User: The target is a bacterial CARDB domain-containing protein.

Target sequence: MASGILGQSAPSASSNTTVYTVPSSILAVVNVMVINRSGSNPVNVRIALSGSSSPSTTEWIEYDVTVPPKGVVERTGMALQAGKRVVVYMSTGDTSVTVTGLEQSA

Starting minibinder: SDIFAELSPEEREEARAQFRANLARRPVFKDGNYTVISHSIRDEGNYYIVTVTVIAKDGRHYILSFDVEKR

Structure prediction before any mutation:
């Protein structure tokens, strides 16, 4: 079982990025934090919880949330079963994503 | 004013608890050093997505979002 940082990425702009996939036989409770490193440009942020690297429309839990320069968006307390992924999409390339949480046997 | 006023009493208590927990995760918010600048509550059918945007004394915006079960 793991706790703490479960995945991190600096995603490329305008593409889906899988930051974390729940291992088999694990239930994970996760928080997703996105920071905008740009001092001048806002970013539109999407977050999905999906069994696929290409989420379906219903799987996006944040869709084009505008994060101002130097800003932060965070979703907390999400329970994910084995095989589920945290997938993100950013309109710019100046973001860092951290998935933290707790994994437990399921 | 109460930014969670449109929620039921049980839902408001959950929203307050989650918001407090989110603020407590970061030292920058210690001693109330933040200002709420916007909020939204989005109805997703079986639950609400609650979003509160705060600005800390360092000028950073924090968009804090969490689920609240309908009661």
């Amino acid at each position: 079982m793991a706790s703490g940082i479960l995945g991190q990425s600096a995603p490329s702009a305008s593409s889906n990025t899988t930051v974390y996939t729940v291992p088999s036989s694990i239930l994970a409770v996760v928080n997703v934090m996105v920071i905008n490193r740009s001092g001048s440009n806002p970013v539109n942020v999407r977050i999905a919880l999906s069994g696929s690297s290409s989420p379906s429309t219903t799987e996006w839990i944040e869709y084009d949330v505008t994060v101002p320069p130097k800003g932060v968006v965070e979703r907390t307390g999400m329970a994910l079963q084995a095989g589920k992924r945290v997938v993100v999409y950013m309109s710019t390339g100046d973001t860092s994503v951290t998935v933290t949480g707790l994994e437990q046997s399921a | 004013s109460d930014i969670f006023a449109e929620l039921s009493p049980e839902e408001r208590e959950e929203a307050r608890a989650q918001f407090r927990a989110n603020l407590a995760r970061r030292p920058v918010f210690k001693d109330g050093n933040y200002t709420v600048i916007s909020h939204s509550i989005r109805d997703e059918g079986n639950y609400y997505i609650v979003t509160v945007t705060v600005i800390a004394k360092d000028g950073r915006h924090y968009i804090l979002s969490f689920d609240v079960e309908k009661r």

All structures and binding outcomes discussed here are computed, not measured. How is binding affected by Y62F in the binder?

Advisor: It isn't, really, according to the prediction, so the starting design stays. Y62, in the binder's third strand, rests against target V72, and phenylalanine does the same, suggesting the hydroxyl is dispensable. Elsewhere, binder N22 and S65 lose hydrogen bonds to target T76 and E62. Binder R60 trades its hydrogen bond to the target's K70 backbone for packing, and binder R42 comes near the like-charged target R75.

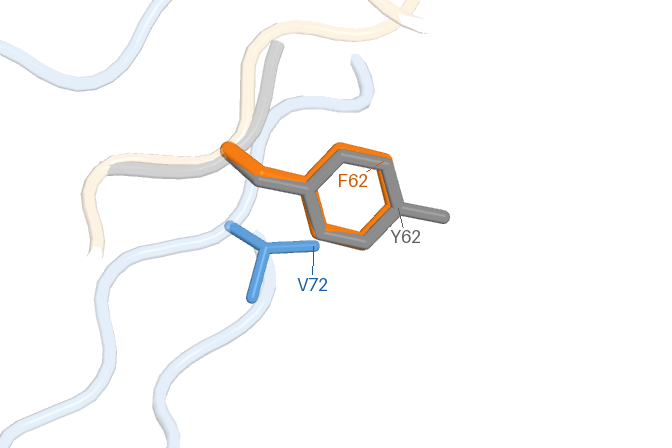
Y62F beside target V72, with the old side chain gray, the new one orange and the target's residues blue. Each close-up shows one of several predicted models, with close polar atoms joined by dashes; the description keeps to bonds found in a majority of the models.

User: After Y62M, does the binder bind the target more or less avidly?

Advisor: Much less avidly, the prediction says, and the mutation is dropped. With methionine replacing the ring that lies against target V72, the binder has no reliable placement. Since phenylalanine is tolerated, this position probably needs a flat, rigid ring more than just a hydrophobic side chain.

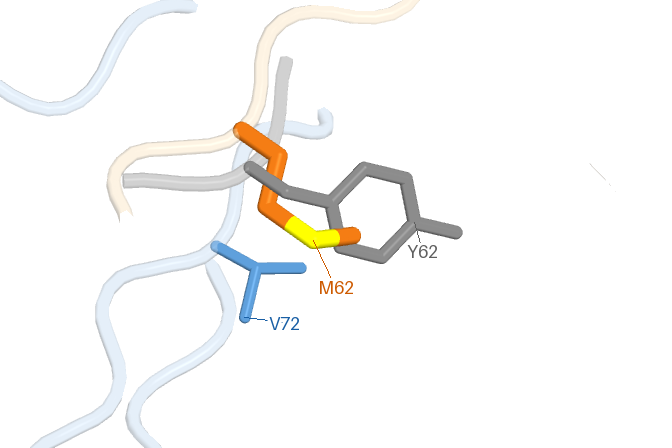
Y62M beside target V72.

User: Would the R26M variant hurt the binder's grip on the target?

Advisor: Yes, predicted binding weakens sharply, so R26 stays. This binder loop residue forms a salt bridge with target E74, and with methionine no convincing complex emerges. Methionine has neither a charge nor a hydrogen-bond donor to offer the carboxylate, which may explain the loss.

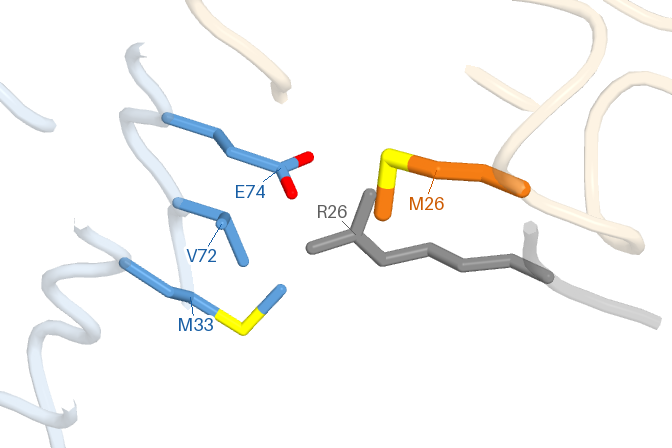
R26M with target M33, V72 and E74.

User: Would R25I with R60Y likely compromise the binder's hold?

Advisor: Yes, severely in the prediction, and neither is kept. R25, in the binder's first helix, also makes a salt bridge with target E74, which isoleucine cannot do. R60, in the third strand, hydrogen-bonds to the backbone of target K70. The variant's position on the target is uncertain, and either mutation could be responsible.

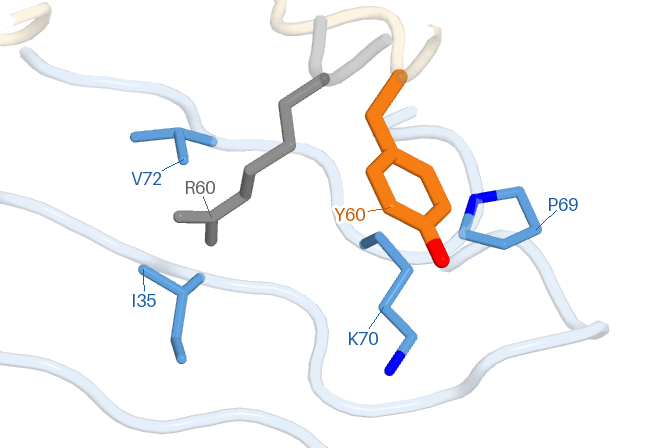
R60Y, laid onto the earlier design's pose, with target I35, P69, K70 and V72.

User: What do R25L and F66W together do to binding?

Advisor: They are predicted to damage it badly, and both are discarded. Leucine removes the charge that pairs binder R25 with target E74. Tryptophan enlarges F66, a third-strand residue that only grazes target R75 and T76. No dependable binding arrangement remains. Losing R25 is common to this round and the previous one, which suggests it matters, though neither round isolates it.

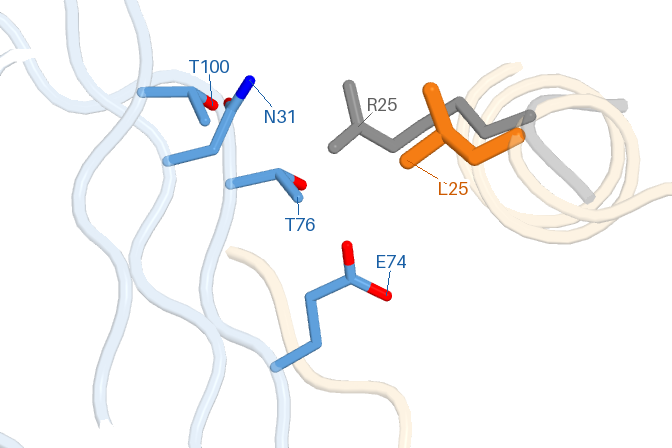
R25L with target N31, E74, T76 and T100.

User: With N22R, is binding more or less avid?

Advisor: Far less avid, by the prediction, so N22 remains. This residue in the binder's first helix hydrogen-bonds to target T76, and arginine makes that bond too. The contacts don't account for the drop.

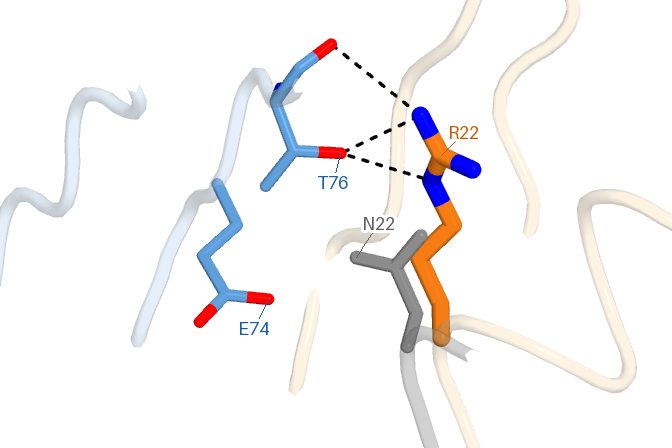
N22R with target E74 and T76.

User: Would L64F plus F66Y hurt the grip?

Advisor: No, the predicted grip improves, and this becomes the best design so far. Both sit in the binder's third strand. Before and after, position 64 only brushes target E74, and position 66 only brushes R75 and T76. The hydrogen bond from binder N22 to target T76 disappears, so it seems optional. The new rings might steady the binder's own strand, but the contacts show no cause for the gain, and neither mutation can be credited alone.

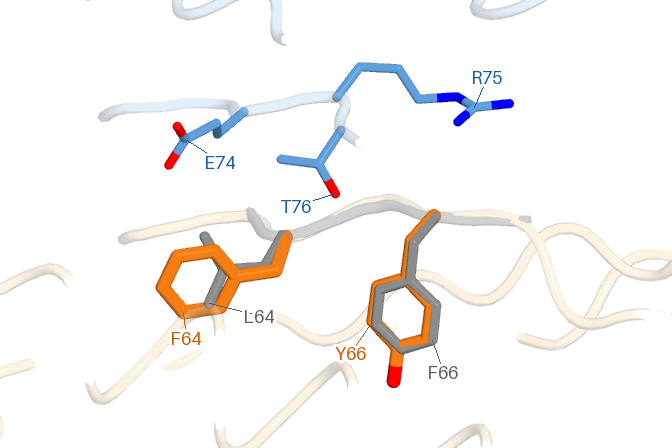
L64F and F66Y with target E74, R75 and T76.

User: Are A21E and E69L likely to compromise that hold?

Advisor: Unlikely; the predicted hold stays about the same, and they are not carried forward. Position 21 is in the binder's first helix and position 69 in its third strand. Neither touches the target consistently before or after, which fits the indifference to adding a charge at one and removing it at the other.

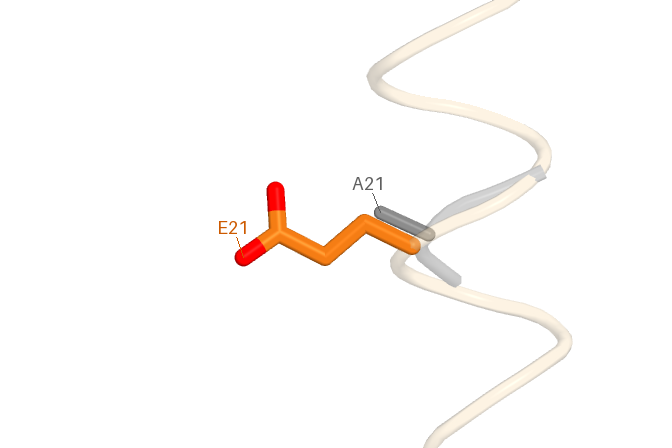
A21E, with no target residue close enough to be drawn.

User: How is binding affected by S65L?

Advisor: Positively, in the prediction, so S65L joins the best design so far. Serine in the binder's third strand hydrogen-bonds to target E62, packs against R75, and pairs through its backbone with E74 and T76. Leucine gives up the bond to E62 but keeps the packing and pairing, and adds a backbone hydrogen bond to T76. Meanwhile, binder R42 gains a salt bridge with target E62. Leucine plausibly suits the hydrocarbon stem of target R75 while leaving E62 free for a charged partner.

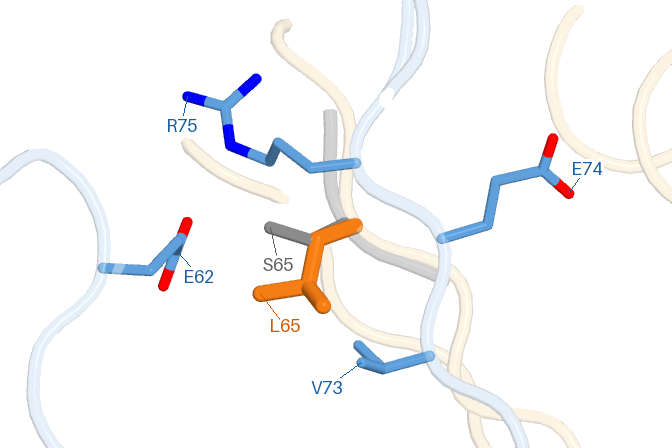
S65L with target E62, V73, E74 and R75.

User: After R26E, does the binder bind more or less avidly?

Advisor: Far less avidly, as modelled, and the mutation is rejected. The loop arginine that pairs with target E74 becomes an acid, and the binder no longer docks in a trustworthy way. Repulsion between neighbouring carboxylates is a likely reason, on top of the lost salt bridge.

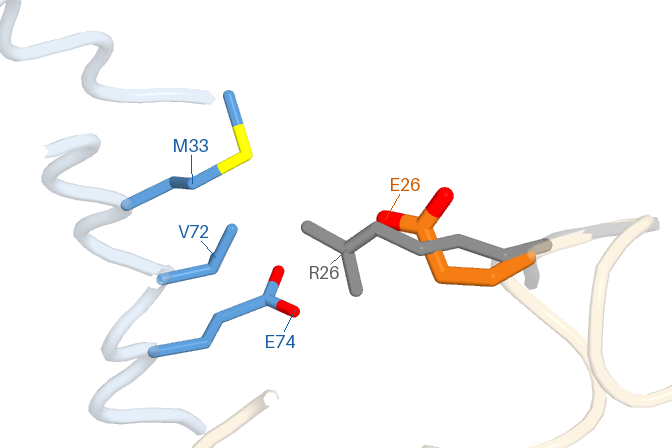
R26E, laid onto the earlier design's pose, with target M33, V72 and E74.

User: Would the variant with R42V and R60Q hurt the grip?

Advisor: Yes, it is expected to weaken binding greatly, so both arginines stay. R42, in the binder's first strand, hydrogen-bonds to the backbone of target I61 and forms the salt bridge with E62. A valine side chain can do neither. Glutamine at 60 could in principle still bond to the target's K70 backbone, but it is shorter and uncharged. The modelled complex is too uncertain to show which change matters more.

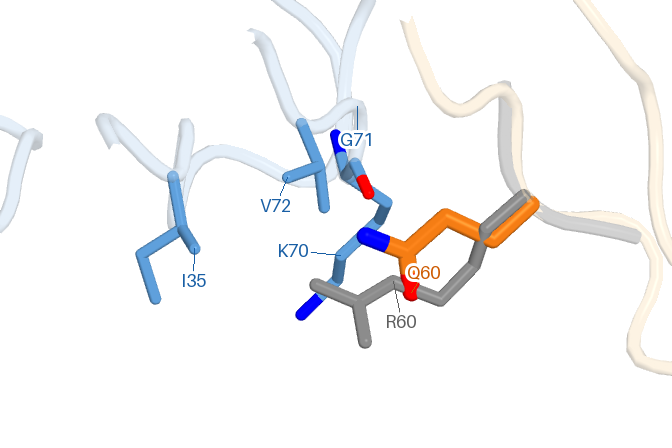
R60Q, laid onto the earlier design's pose, with target I35, K70, G71 and V72.

User: Would L65K likely compromise the hold?

Advisor: Yes, the predicted hold loosens, and leucine stays. Lysine keeps the backbone pairing with target E74 and T76 and the packing against R75. It also packs against target V73 and E62 and forms a salt bridge with E62. However, binder R42 loses its own bridge to E62, and the extra backbone bond to T76 goes. Lysine may simply be competing for the same acid while bringing a positive charge close to target R75.

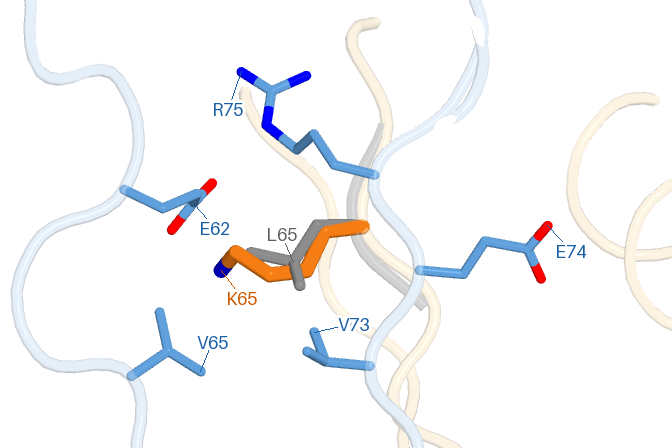
L65K with target E62, V65, V73, E74 and R75.

User: How does binding respond to R60D with H61F?

Advisor: Very negatively, the prediction indicates, and both are set aside. In the binder's third strand, R60 bonds to the target's K70 backbone, while H61 packs against target P68 and pairs backbone to backbone with V72. Aspartate cannot donate arginine's hydrogen bond, and phenylalanine is bulkier and less polar than histidine. With no credible docking for the variant, their effects cannot be separated.

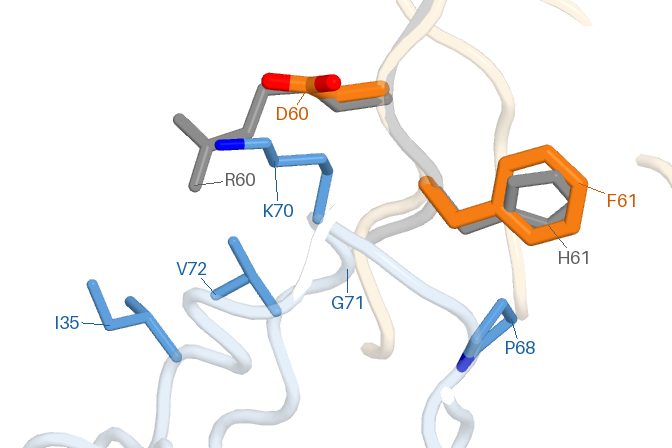
R60D and H61F, laid onto the earlier design's pose, with target I35, P68, K70, G71 and V72.

User: Do R42E and I63V make binding more or less avid?

Advisor: Much less avid, in the model, so neither is adopted. Binder R42 engages the target's I61 backbone and E62, whereas glutamate makes no lasting contact, perhaps because E62 repels it. In the third strand, valine preserves I63's backbone pairing with target V72 and E74 and its packing against V73, but no longer reaches V67. Either the lost polar anchor or the thinner hydrophobic packing could contribute.

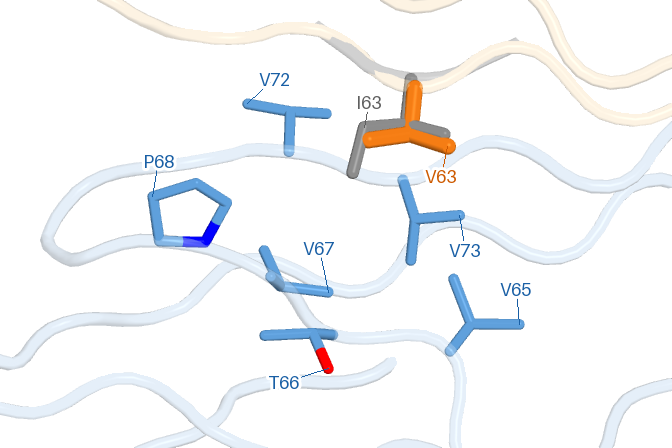
I63V with target V65, T66, V67, P68, V72 and V73.

User: Would Y62F hurt the grip of the best design so far?

Advisor: No, predicted binding holds steady, and tyrosine is retained. As in the starting design, either ring lies against target V72. Binder R60 again loses its hydrogen bond to the target's K70 backbone at no evident cost, so that bond alone is unlikely to explain the poor predictions for variants that replace R60.

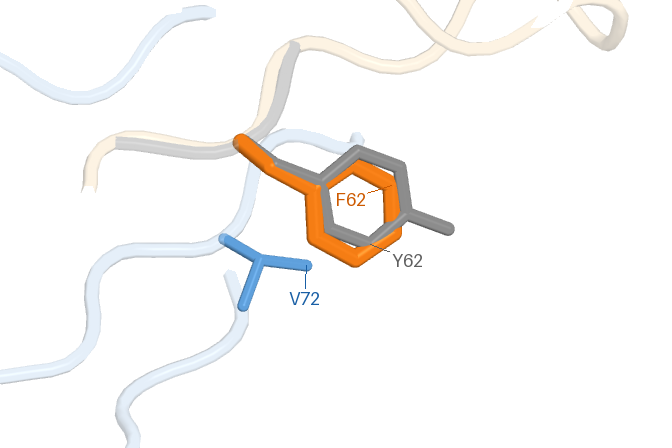
Y62F beside target V72.

User: Would R26W with R60E likely compromise the hold?

Advisor: Yes, the predicted loss is large, and the pair is dropped. Bulky, neutral tryptophan replaces the loop arginine that bridges to target E74. Glutamate replaces the arginine that bonds to the target's K70 backbone, putting an acid where a donor was. The binder finds no well-defined position, and the blame cannot be assigned to just one mutation.

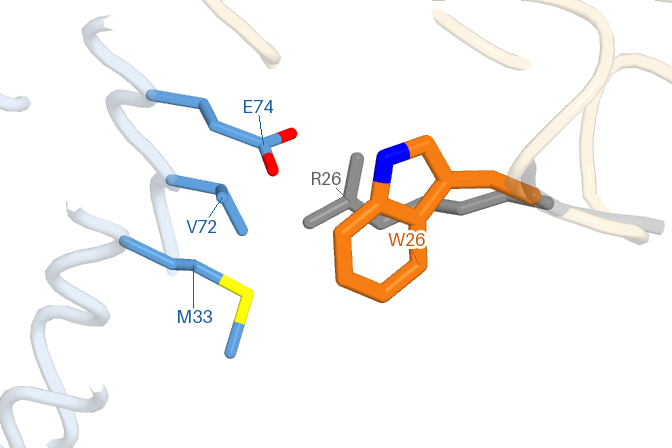
R26W, laid onto the earlier design's pose, with target M33, V72 and E74.

User: How is binding affected by R26H?

Advisor: Positively, by the prediction, and the mutation is kept. In the binder's loop, histidine replaces the salt bridge to target E74 with a hydrogen bond and also packs against that residue. A full positive charge therefore seems unnecessary here. What may count is a well-fitting donor for the carboxylate: methionine and glutamate offer none, and tryptophan, tried only alongside R60E, may be too large.

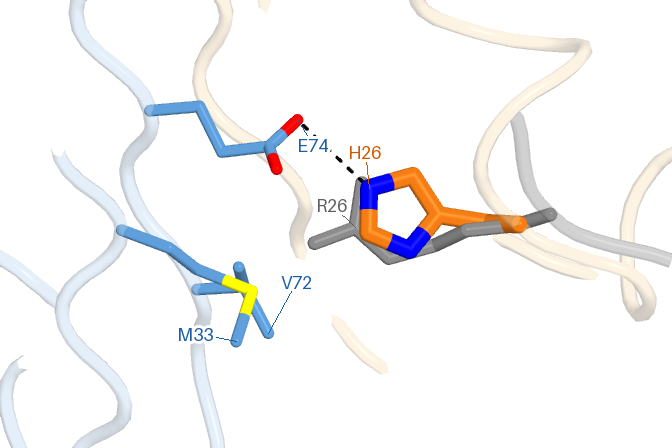
R26H with target M33, V72 and E74.

User: Which design is best overall?

Advisor: The one carrying R26H, L64F, S65L and F66Y, which is predicted to bind far better than the start, with a confidently modelled interface.

Final sequence: SDIFAELSPEEREEARAQFRANLARHPVFKDGNYTVISHSIRDEGNYYIVTVTVIAKDGRHYIFLYDVEKR

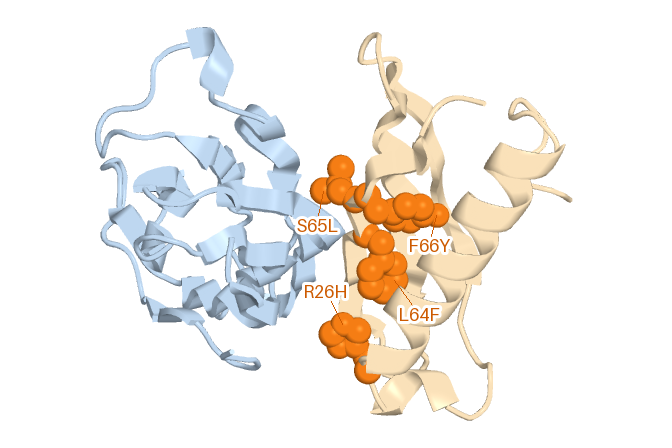
The final complex, with the target pale blue, the binder pale orange and the side chains that differ from the start as orange spheres.

User: What does this target want from a binder?

Advisor: The predictions favor a binder strand that pairs with the target's strand at V72, E74 and T76, here through the backbones of binder H61, I63 and L65. Along it, they favor an aromatic ring at 62 against target V72 and leucine at 65 against target R75 and E62. The best design also keeps H61 against target P68, isoleucine at 63 to reach target V67 and V73, and D67 in a salt bridge with target R75. F64 and Y66 help as a pair despite hardly meeting the target.

Around that strand, the predictions favor donors and positive charges facing the target's acids: binder R25 and H26 for E74, and binder R42 for E62 and the I61 backbone. Binder R60 near target K70 also looks worth keeping, though R25, R42 and R60 are only ever replaced alongside other mutations.

They argue against methionine at binder position 26 or 62, arginine at 22, lysine in place of leucine at 65, and glutamate at 26. More tentatively, they also disfavor acids at 42 and 60.